Nanobody substitutions against the cysteine protease Prp

The target was Prp, a ribosomal processing cysteine protease from Eubacteriales; the sequence used may be one domain of it. The site was a helical surface with adjoining strands and loops, mixing hydrophobic and polar side chains. All structures and binding outcomes here were computed, and none was measured.

Target sequence: MIRVTIMQDSLGEPVGFVTEGHAEYAEAGRDIICAAVSVLVLNAVNSVEQFTEDGFQAEQEQESGKIRFHFTEEPSVSGRLLIRSMILGLEQIQEEYGTDYLRLQFEEV

Starting nanobody (VHH), numbered sequentially along the chain: QVQLVESGGGLVQVGGSLRLSCVVSGSIGALFIEGWYRQAPGKRREMVADILLGGYPNYAGSVKGRFTISRDNAKKTSYLQMNNVKPEDTGVYYCRLLSSRTYWGQGTQVTVSS

Predicted starting complex, target first:
């Protein structure tokens, strides 16, 4: 199971996220879910970097494979939109394949 | 600029082993997906193995169980360990890095002989 934790501000806007775990989907199709999540996450972070001037930190922990992202300043409208677009895609994967493989959770920070 | 340099290709006997290396230099984004592709003469370039985000390896069915992809982050190097090679593994092997754009190495030839 991949777990994605979305950190939100007091207004419910995304300010960061953490991904951890692996889908463990059936062998023939297990890379489909991990691959889809990887591309959604990669695209969102690269888009924030390329298309906005928002400050952020992103890293992948080597041993755990945990991915961390957070804005270091108040995010722009565009930066928020790019992260919400990622969340939409992740919600659609969770709906299609079930929470046994991908689970989104939200935490106020 | 981002550069990818493959090495370790060559002649290997059927059933043998070979290890390919890809050194990445230059500035790449915070997150990226590394992989290996191959191309036989007259065929399309095909995926062999990727390291997905979170470090999860992904393999083409034709190489699963025989090939292993790995990464040494300190050396900025990915490896493709090729075991129990077969004649159909012959081709030019390319490393690939997917970030804000796709980067390719120049390729290294692998030839499997009987």
């Amino acid at each position: 199971m991949i777990r994605v934790t979305i950190m939100q501000d007091s207004l419910g806007e995304p300010v960061g996220f953490v991904t951890e775990g692996h889908a463990e989907y059936a062998e023939a199709g297990r890379d489909i879910i991990c691959a889809a999540v990887s591309v959604l996450v990669l695209n969102a972070v690269n888009s924030v970097e390329q298309f906005t001037e928002d400050g952020f930190q992103a890293e992948q922990e080597q041993e755990s494979g945990k991915i961390r992202f957070h804005f270091t300043e108040e995010p722009s409208v565009s930066g928020r939109l790019l992260i919400r677009s990622m969340i939409l895609g992740l919600e659609q994967i969770q709906e299609e394949y079930g929470t046994d493989y991908l689970r989104l959770q939200f935490e106020e920070v | 600029q981002v550069q990818l340099v493959e090495s370790g290709g060559g002649l290997v006997q059927v059933g043998g082993s070979l290890r390919l290396s890809c050194v990445v230099s230059g500035s790449i984004g915070a997150l990226f997906i590394e992989g290996w592709y191959r191309q036989a003469p007259g065929k399309r370039r095909e995926m062999v193995a990727d390291i997905l985000l979170g470090g999860y390896p992904n393999y083409a069915g034709s190489v699963k169980g025989r090939f292993t992809i790995s990464r040494d982050n300190a050396k900025k190097t990915s490896y493709l360990q090729m075991n129990n090679v077969k004649p159909e593994d012959t081709g030019v092997y390319y490393c690939r890095l997917l970030s804000s754009r796709t980067y390719w190495g120049q390729g290294t030839q692998v030839t499997v002989s009987s």

In the starting model, the binder's CDR1 residues L31 and I33 and CDR3 residue L98 lay against a hydrophobic patch formed by target L42, V45 and I67. CDR2 reached from that patch to target H22, C34, A35, S38 and Q60. The CDR3 backbone hydrogen-bonded to target N46, and framework residues met target E27 and Q62.

The first mutant combined I to V at position 33 with Y to L at position 56, and its predicted engagement with the target faded sharply. Binder I33 had rested on target L42, and Y56 in CDR2 on target H22 and C34. Both replacements were hydrophobic but smaller, and may have left gaps. No reliable complex emerged to show which mattered.

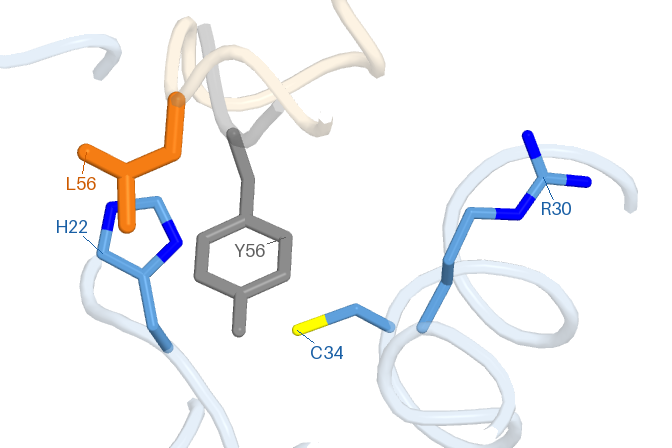
Y to L at position 56 near target H22, R30 and C34, with the old side chain gray, the new one orange and target residues blue. Dashes in these pictures mark polar contacts in a single prediction; the text goes by what most predictions agree on, which may be fewer bonds.

Binding was evaluated for L to N at position 53 with Y to L at position 56, which greatly hurt predicted binding. Binder L53 had nestled among target S38, V41, L42 and I67, a mostly nonpolar setting that would poorly repay an amide for shedding its water. The mutant could not be placed with confidence. Leucine at 56 was shared with the previous mutant, so it also remained a suspect.

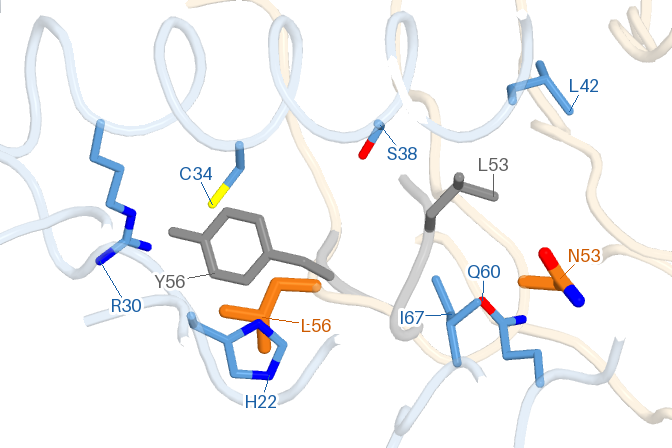
L to N at position 53 and Y to L at position 56, laid onto the earlier pose, with target H22, C34, S38, L42 and I67.

In this binder, G to N at position 55 with Y to T at position 56 boosted predicted binding. Glycine 55 in CDR2 had only grazed target Q60, whereas asparagine hydrogen-bonded to Q60 and to the backbone of target Q62. Threonine kept the packing on target C34 and hydrogen-bonded to H22, where tyrosine had simply packed. Short polar side chains appeared to suit this edge of the site, though the credit could not be divided. Both substitutions were carried forward.

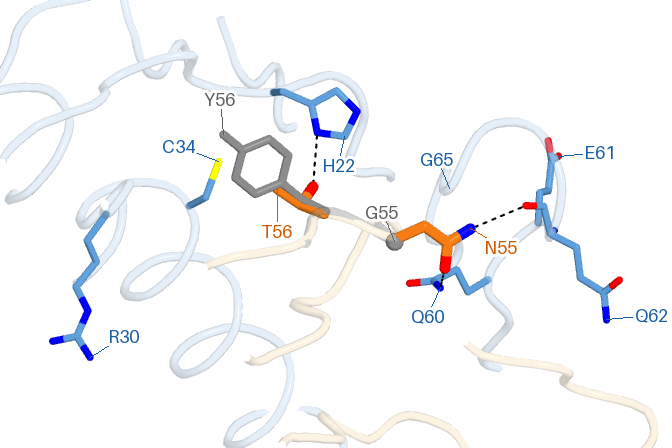
G to N at position 55 and Y to T at position 56, with target H22, C34, Q60 and Q62.

Against the best design so far, the mutant with L to V at position 53 and N to E at position 55 lost heavily on predicted affinity. No dependable pose was found. Valine, shorter and branched near the backbone, may not have reached target V41, L42 and I67 as leucine did. Glutamate added length and charge, and its side chain could not donate a hydrogen bond as binder N55 could toward target Q60 or Q62.

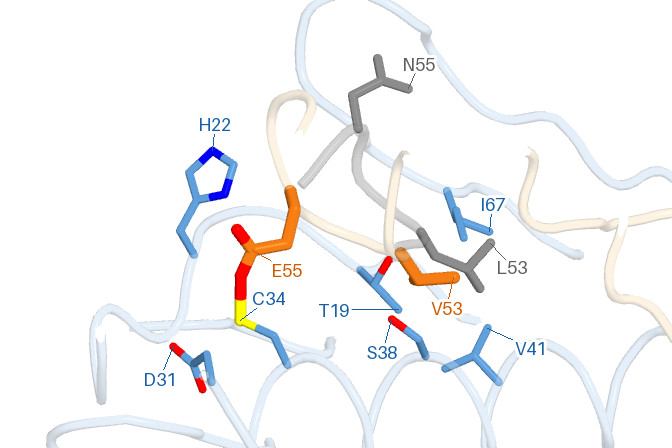
L to V at position 53 and N to E at position 55, with target H22, S38, V41 and I67.

Our model suggested that L to I at position 52 with T to D at position 56 severely hindered recognition of the target. Binder L52 in CDR2 had covered target C34, A35 and S38, and moving its branch point may have spoiled that fit against the helix. Aspartate put a charge where T56 had packed on C34 and bonded to H22. Without a trustworthy pose, both explanations stayed tentative.

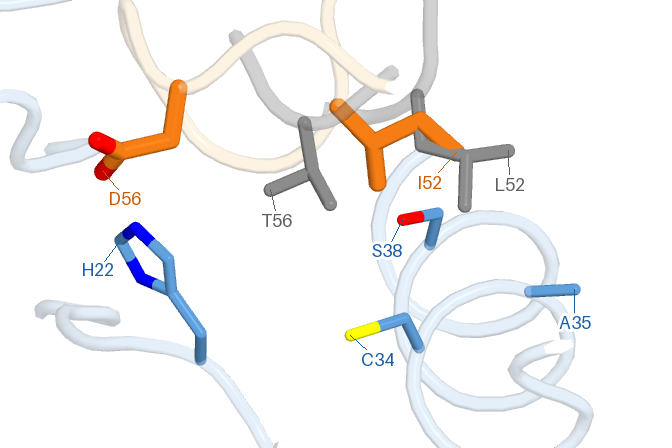
L to I at position 52 and T to D at position 56, with target H22, C34, A35 and S38.

With F to M at position 32 and L to Q at position 53, engagement with the target was expected to fall steeply. The binding mode was unresolved. Binder F32 in CDR1 had only brushed target L42, though it might have supported its own loop. Glutamine at 53 again brought a polar group to the hydrophobic patch around target V41, L42 and I67, which seemed the likelier problem.

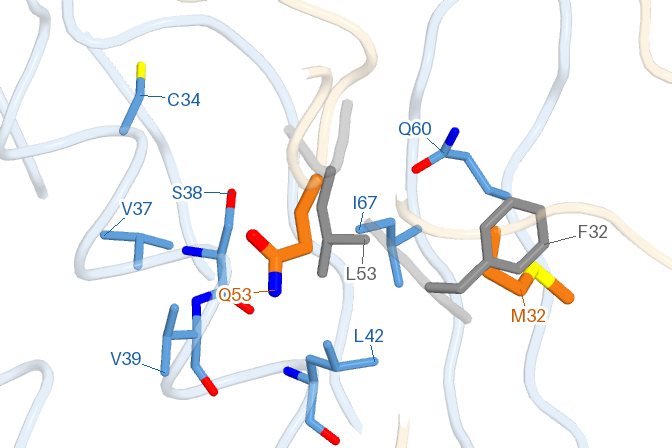
F to M at position 32 and L to Q at position 53, laid onto the earlier pose, with target S38, L42, Q60 and I67.

Binding was evaluated for N to I at position 58 with S to A at position 99, which helped predicted binding. At 58 in CDR2, a hydrogen bond to the backbone of target D31 gave way to packing against that residue. Alanine at 99 kept the hydrogen bond to target N46, which used the binder's backbone and needed no hydroxyl. Binder T56 lost its bond to target H22. Added nonpolar contact may have outweighed the lost bonds, but the contacts alone did not settle this. Both substitutions joined the best design so far.

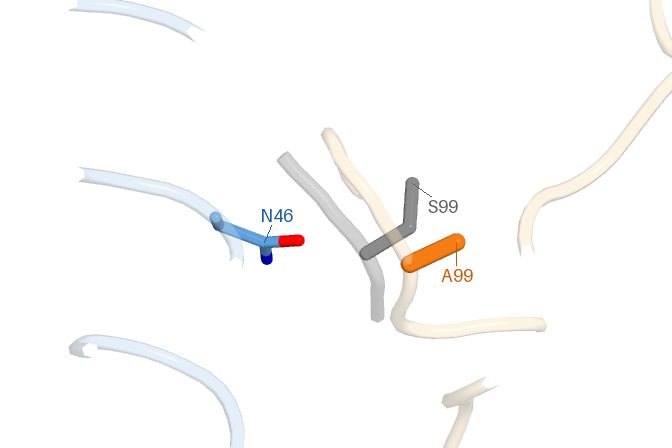
S to A at position 99, with target N46.

In this binder, L to T at position 31 with G to L at position 54 greatly reduced predicted binding. Threonine offered less nonpolar surface than the leucine that had lain on target V45 and I67. Binder G54 in CDR2 had bonded to target Q60 through its backbone, and a bulky side chain could have crowded that approach or strained the turn. The model gave no credible placement.

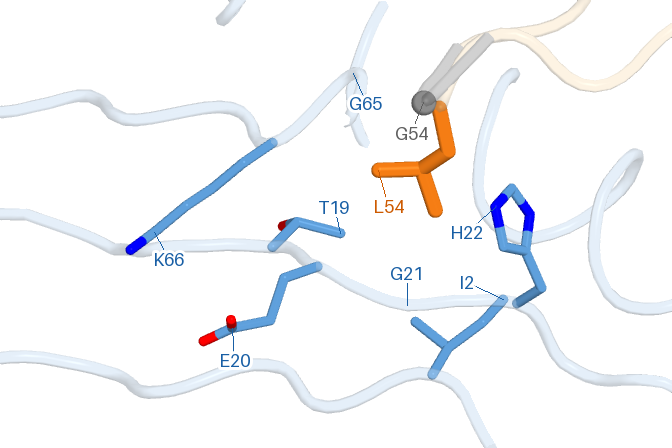
G to L at position 54, with target T19, G21, H22 and G65.

Against the best design so far, the mutant with L to Y at position 52 and N to F at position 55 lost by a wide margin on predicted affinity. The binder shifted. Tyrosine lay on target A35 and S38, where leucine had covered C34 and A35. Phenylalanine gave up the bonds to target Q60 and Q62 and settled against I2, A23 and C34. Binder R71 gained a backbone bond to Q62, but G54 lost its bond to Q60, T56 left C34, and K64 lost a salt bridge with target D31. The rings seemed to fit only at the expense of the surrounding contacts.

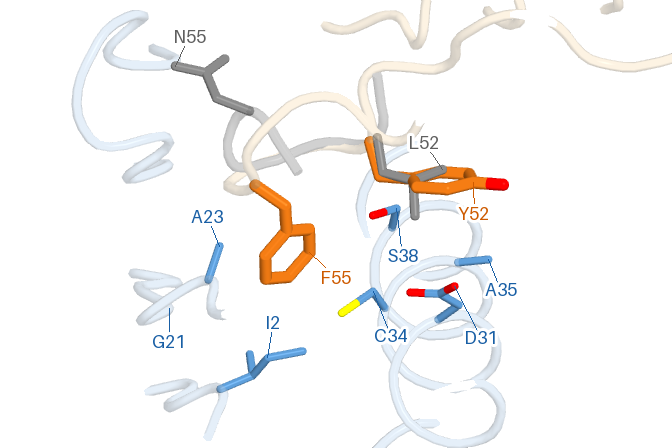
L to Y at position 52 and N to F at position 55, with target I2, A23, C34, A35 and S38.

Our model suggested that G to D at position 54 with T to S at position 56 strongly hindered recognition of the target. The backbone bond from binder position 54 moved from target Q60 to H22, and the L53 backbone took up Q60, implying a rearranged loop. Serine, lacking threonine's methyl group, only skimmed target A23 and C34. The displaced turn and the thinner packing could each have contributed.

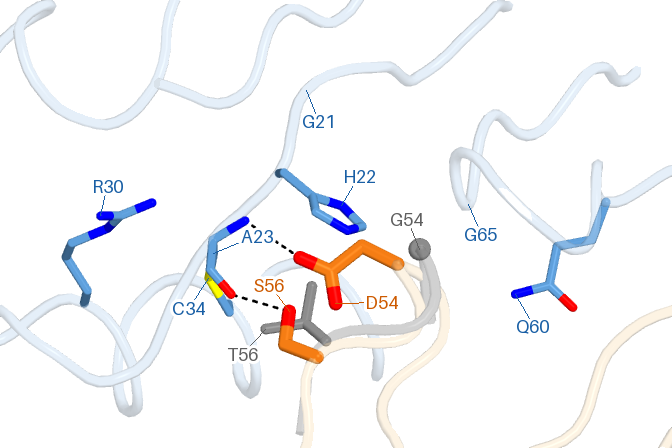
G to D at position 54 and T to S at position 56, with target H22, A23, C34 and Q60.

With L to D at position 31 and L to V at position 52, predicted engagement with the target dropped drastically. No convincing complex formed in the model. Aspartate would be costly to bury against target V45 and I67, where binder L31 had sat, and valine had less reach than L52 toward target C34 and A35.

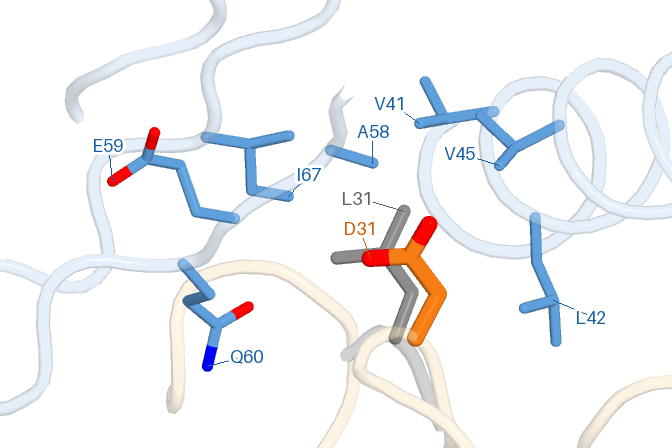
L to D at position 31, laid onto the earlier pose, with target L42, V45, E59 and I67.

Binding was evaluated for L to R at position 52 with P to G at position 57, which badly hurt predicted binding. Arginine was long and charged for the snug spot on target C34 and A35, even with acidic target D31 nearby. Binder P57 had scarcely met target R30, but glycine could have loosened CDR2. The pose was too uncertain to check either idea.

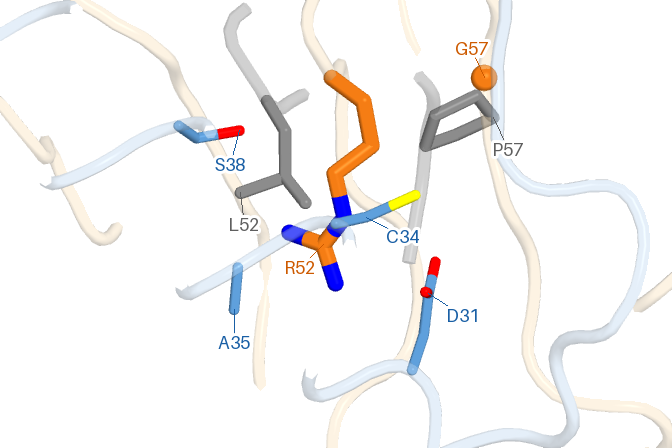
L to R at position 52 and P to G at position 57, with target D31, C34, A35 and S38.

In this binder, A to S at position 99 with S to D at position 100 left predicted binding about the same. The backbone at 99 still bonded to target N46. At 100, a backbone bond to target Q50 was replaced by a faint contact with N46. This part of CDR3 seemed tolerant, and the result hinted that the earlier gain owed more to I58 than to A99, without proving it. Neither substitution was kept.

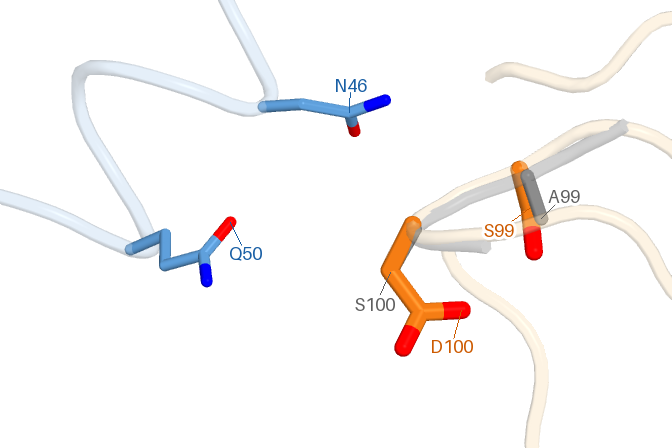
A to S at position 99 and S to D at position 100, with target N46 and Q50.

Against the best design so far, the mutant with N to H at position 55 and L to I at position 98 lost badly on predicted affinity. Its position on the target was not established. Histidine can form hydrogen bonds, but its ring may not have matched asparagine's geometry toward target Q60 and Q62. Isoleucine changed the shape that binder position 98 presented to target L42.

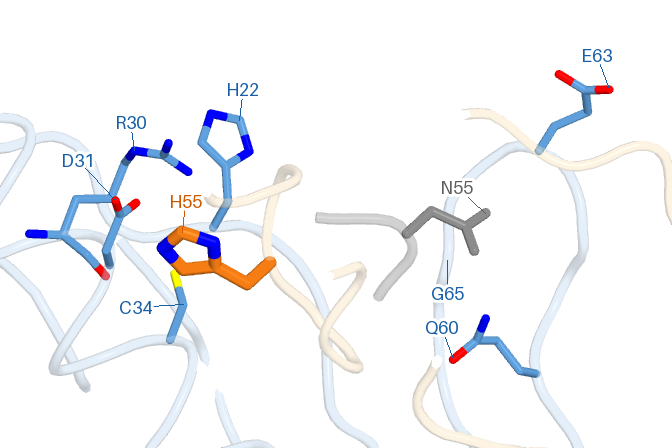
N to H at position 55, laid onto the earlier pose, with target H22, Q60, E63 and G65.

Our model suggested that N to G at position 55 with P to I at position 57 hindered recognition of the target. Returning to glycine removed the bonds to target Q60 and Q62, leaving light contact with A23, E24 and Q60. Isoleucine made only glancing contact with target E24, Y25 and A26, much as proline had with R30. This supported a role for binder N55, although losing proline's rigidity may also have counted.

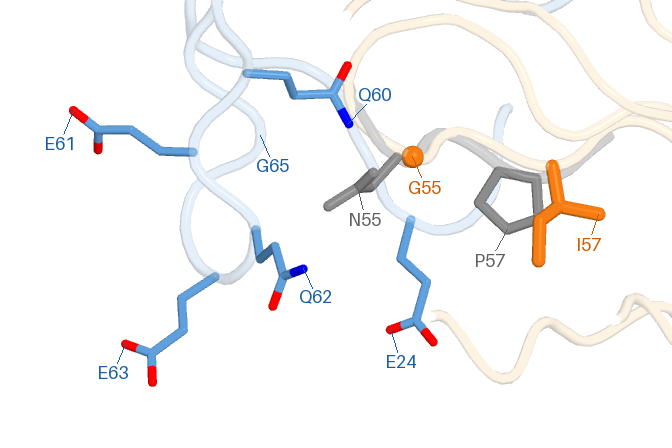
N to G at position 55 and P to I at position 57, with target E24, Q60 and Q62.

With L to Y at position 31 and L to P at position 98, engagement with the target was predicted to weaken greatly. No reliable arrangement was obtained. Tyrosine may have been too large for the leucine's place on target V45 and I67. Proline removed the side chain that had met target L42 and could have distorted the CDR3 backbone beside the bond to target N46.

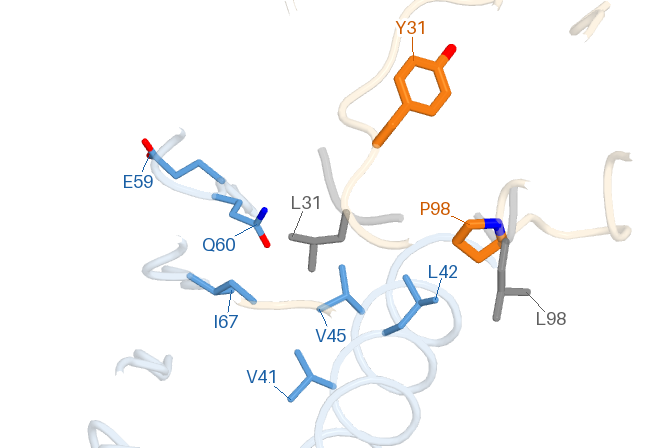
L to Y at position 31 and L to P at position 98, laid onto the earlier pose, with target L42, V45 and I67.

The best design overall carried G to N at position 55, Y to T at position 56, N to I at position 58 and S to A at position 99. Its predicted binding was far better than that of the starting nanobody, and its modelled interface was moderately confident.

Final sequence: QVQLVESGGGLVQVGGSLRLSCVVSGSIGALFIEGWYRQAPGKRREMVADILLGNTPIYAGSVKGRFTISRDNAKKTSYLQMNNVKPEDTGVYYCRLLASRTYWGQGTQVTVSS

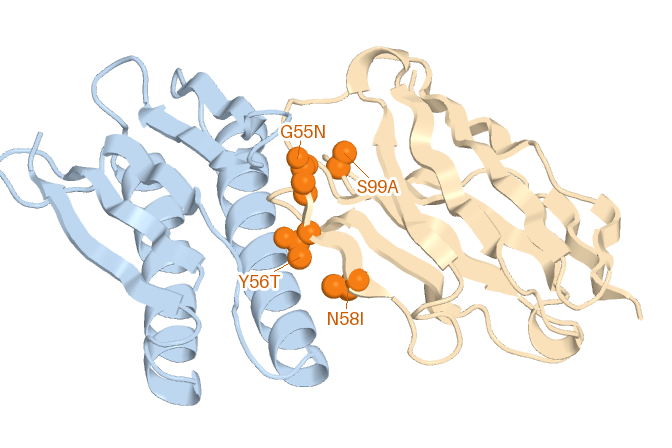
The whole final complex, with the target pale blue, the binder pale orange and the side chains that differ from the start as orange spheres.

Because substitutions came in pairs, the preferences at single positions remained inferences. The predictions favored keeping aliphatic side chains on the target's hydrophobic surface: binder L31 on V45 and I67, I33 and L98 on L42, L52 on C34 and A35, and L53 among S38, V41, L42 and I67. In the rest of CDR2 they favored glycine at 54, asparagine at 55 to bond with target Q60 and Q62, threonine at 56 against target C34, and isoleucine at 58 against target D31, which also paired with binder K64. Positions 99 and 100 contributed through the backbone and accepted the small side chains tried.

The predictions argued against polar, charged or aromatic replacements for the interface leucines, against a side chain at 54, and against rings or an acid at 55. Even valine or isoleucine in place of those leucines appeared only in mutants with much weaker predicted binding, so shape seemed to matter as well as hydrophobicity.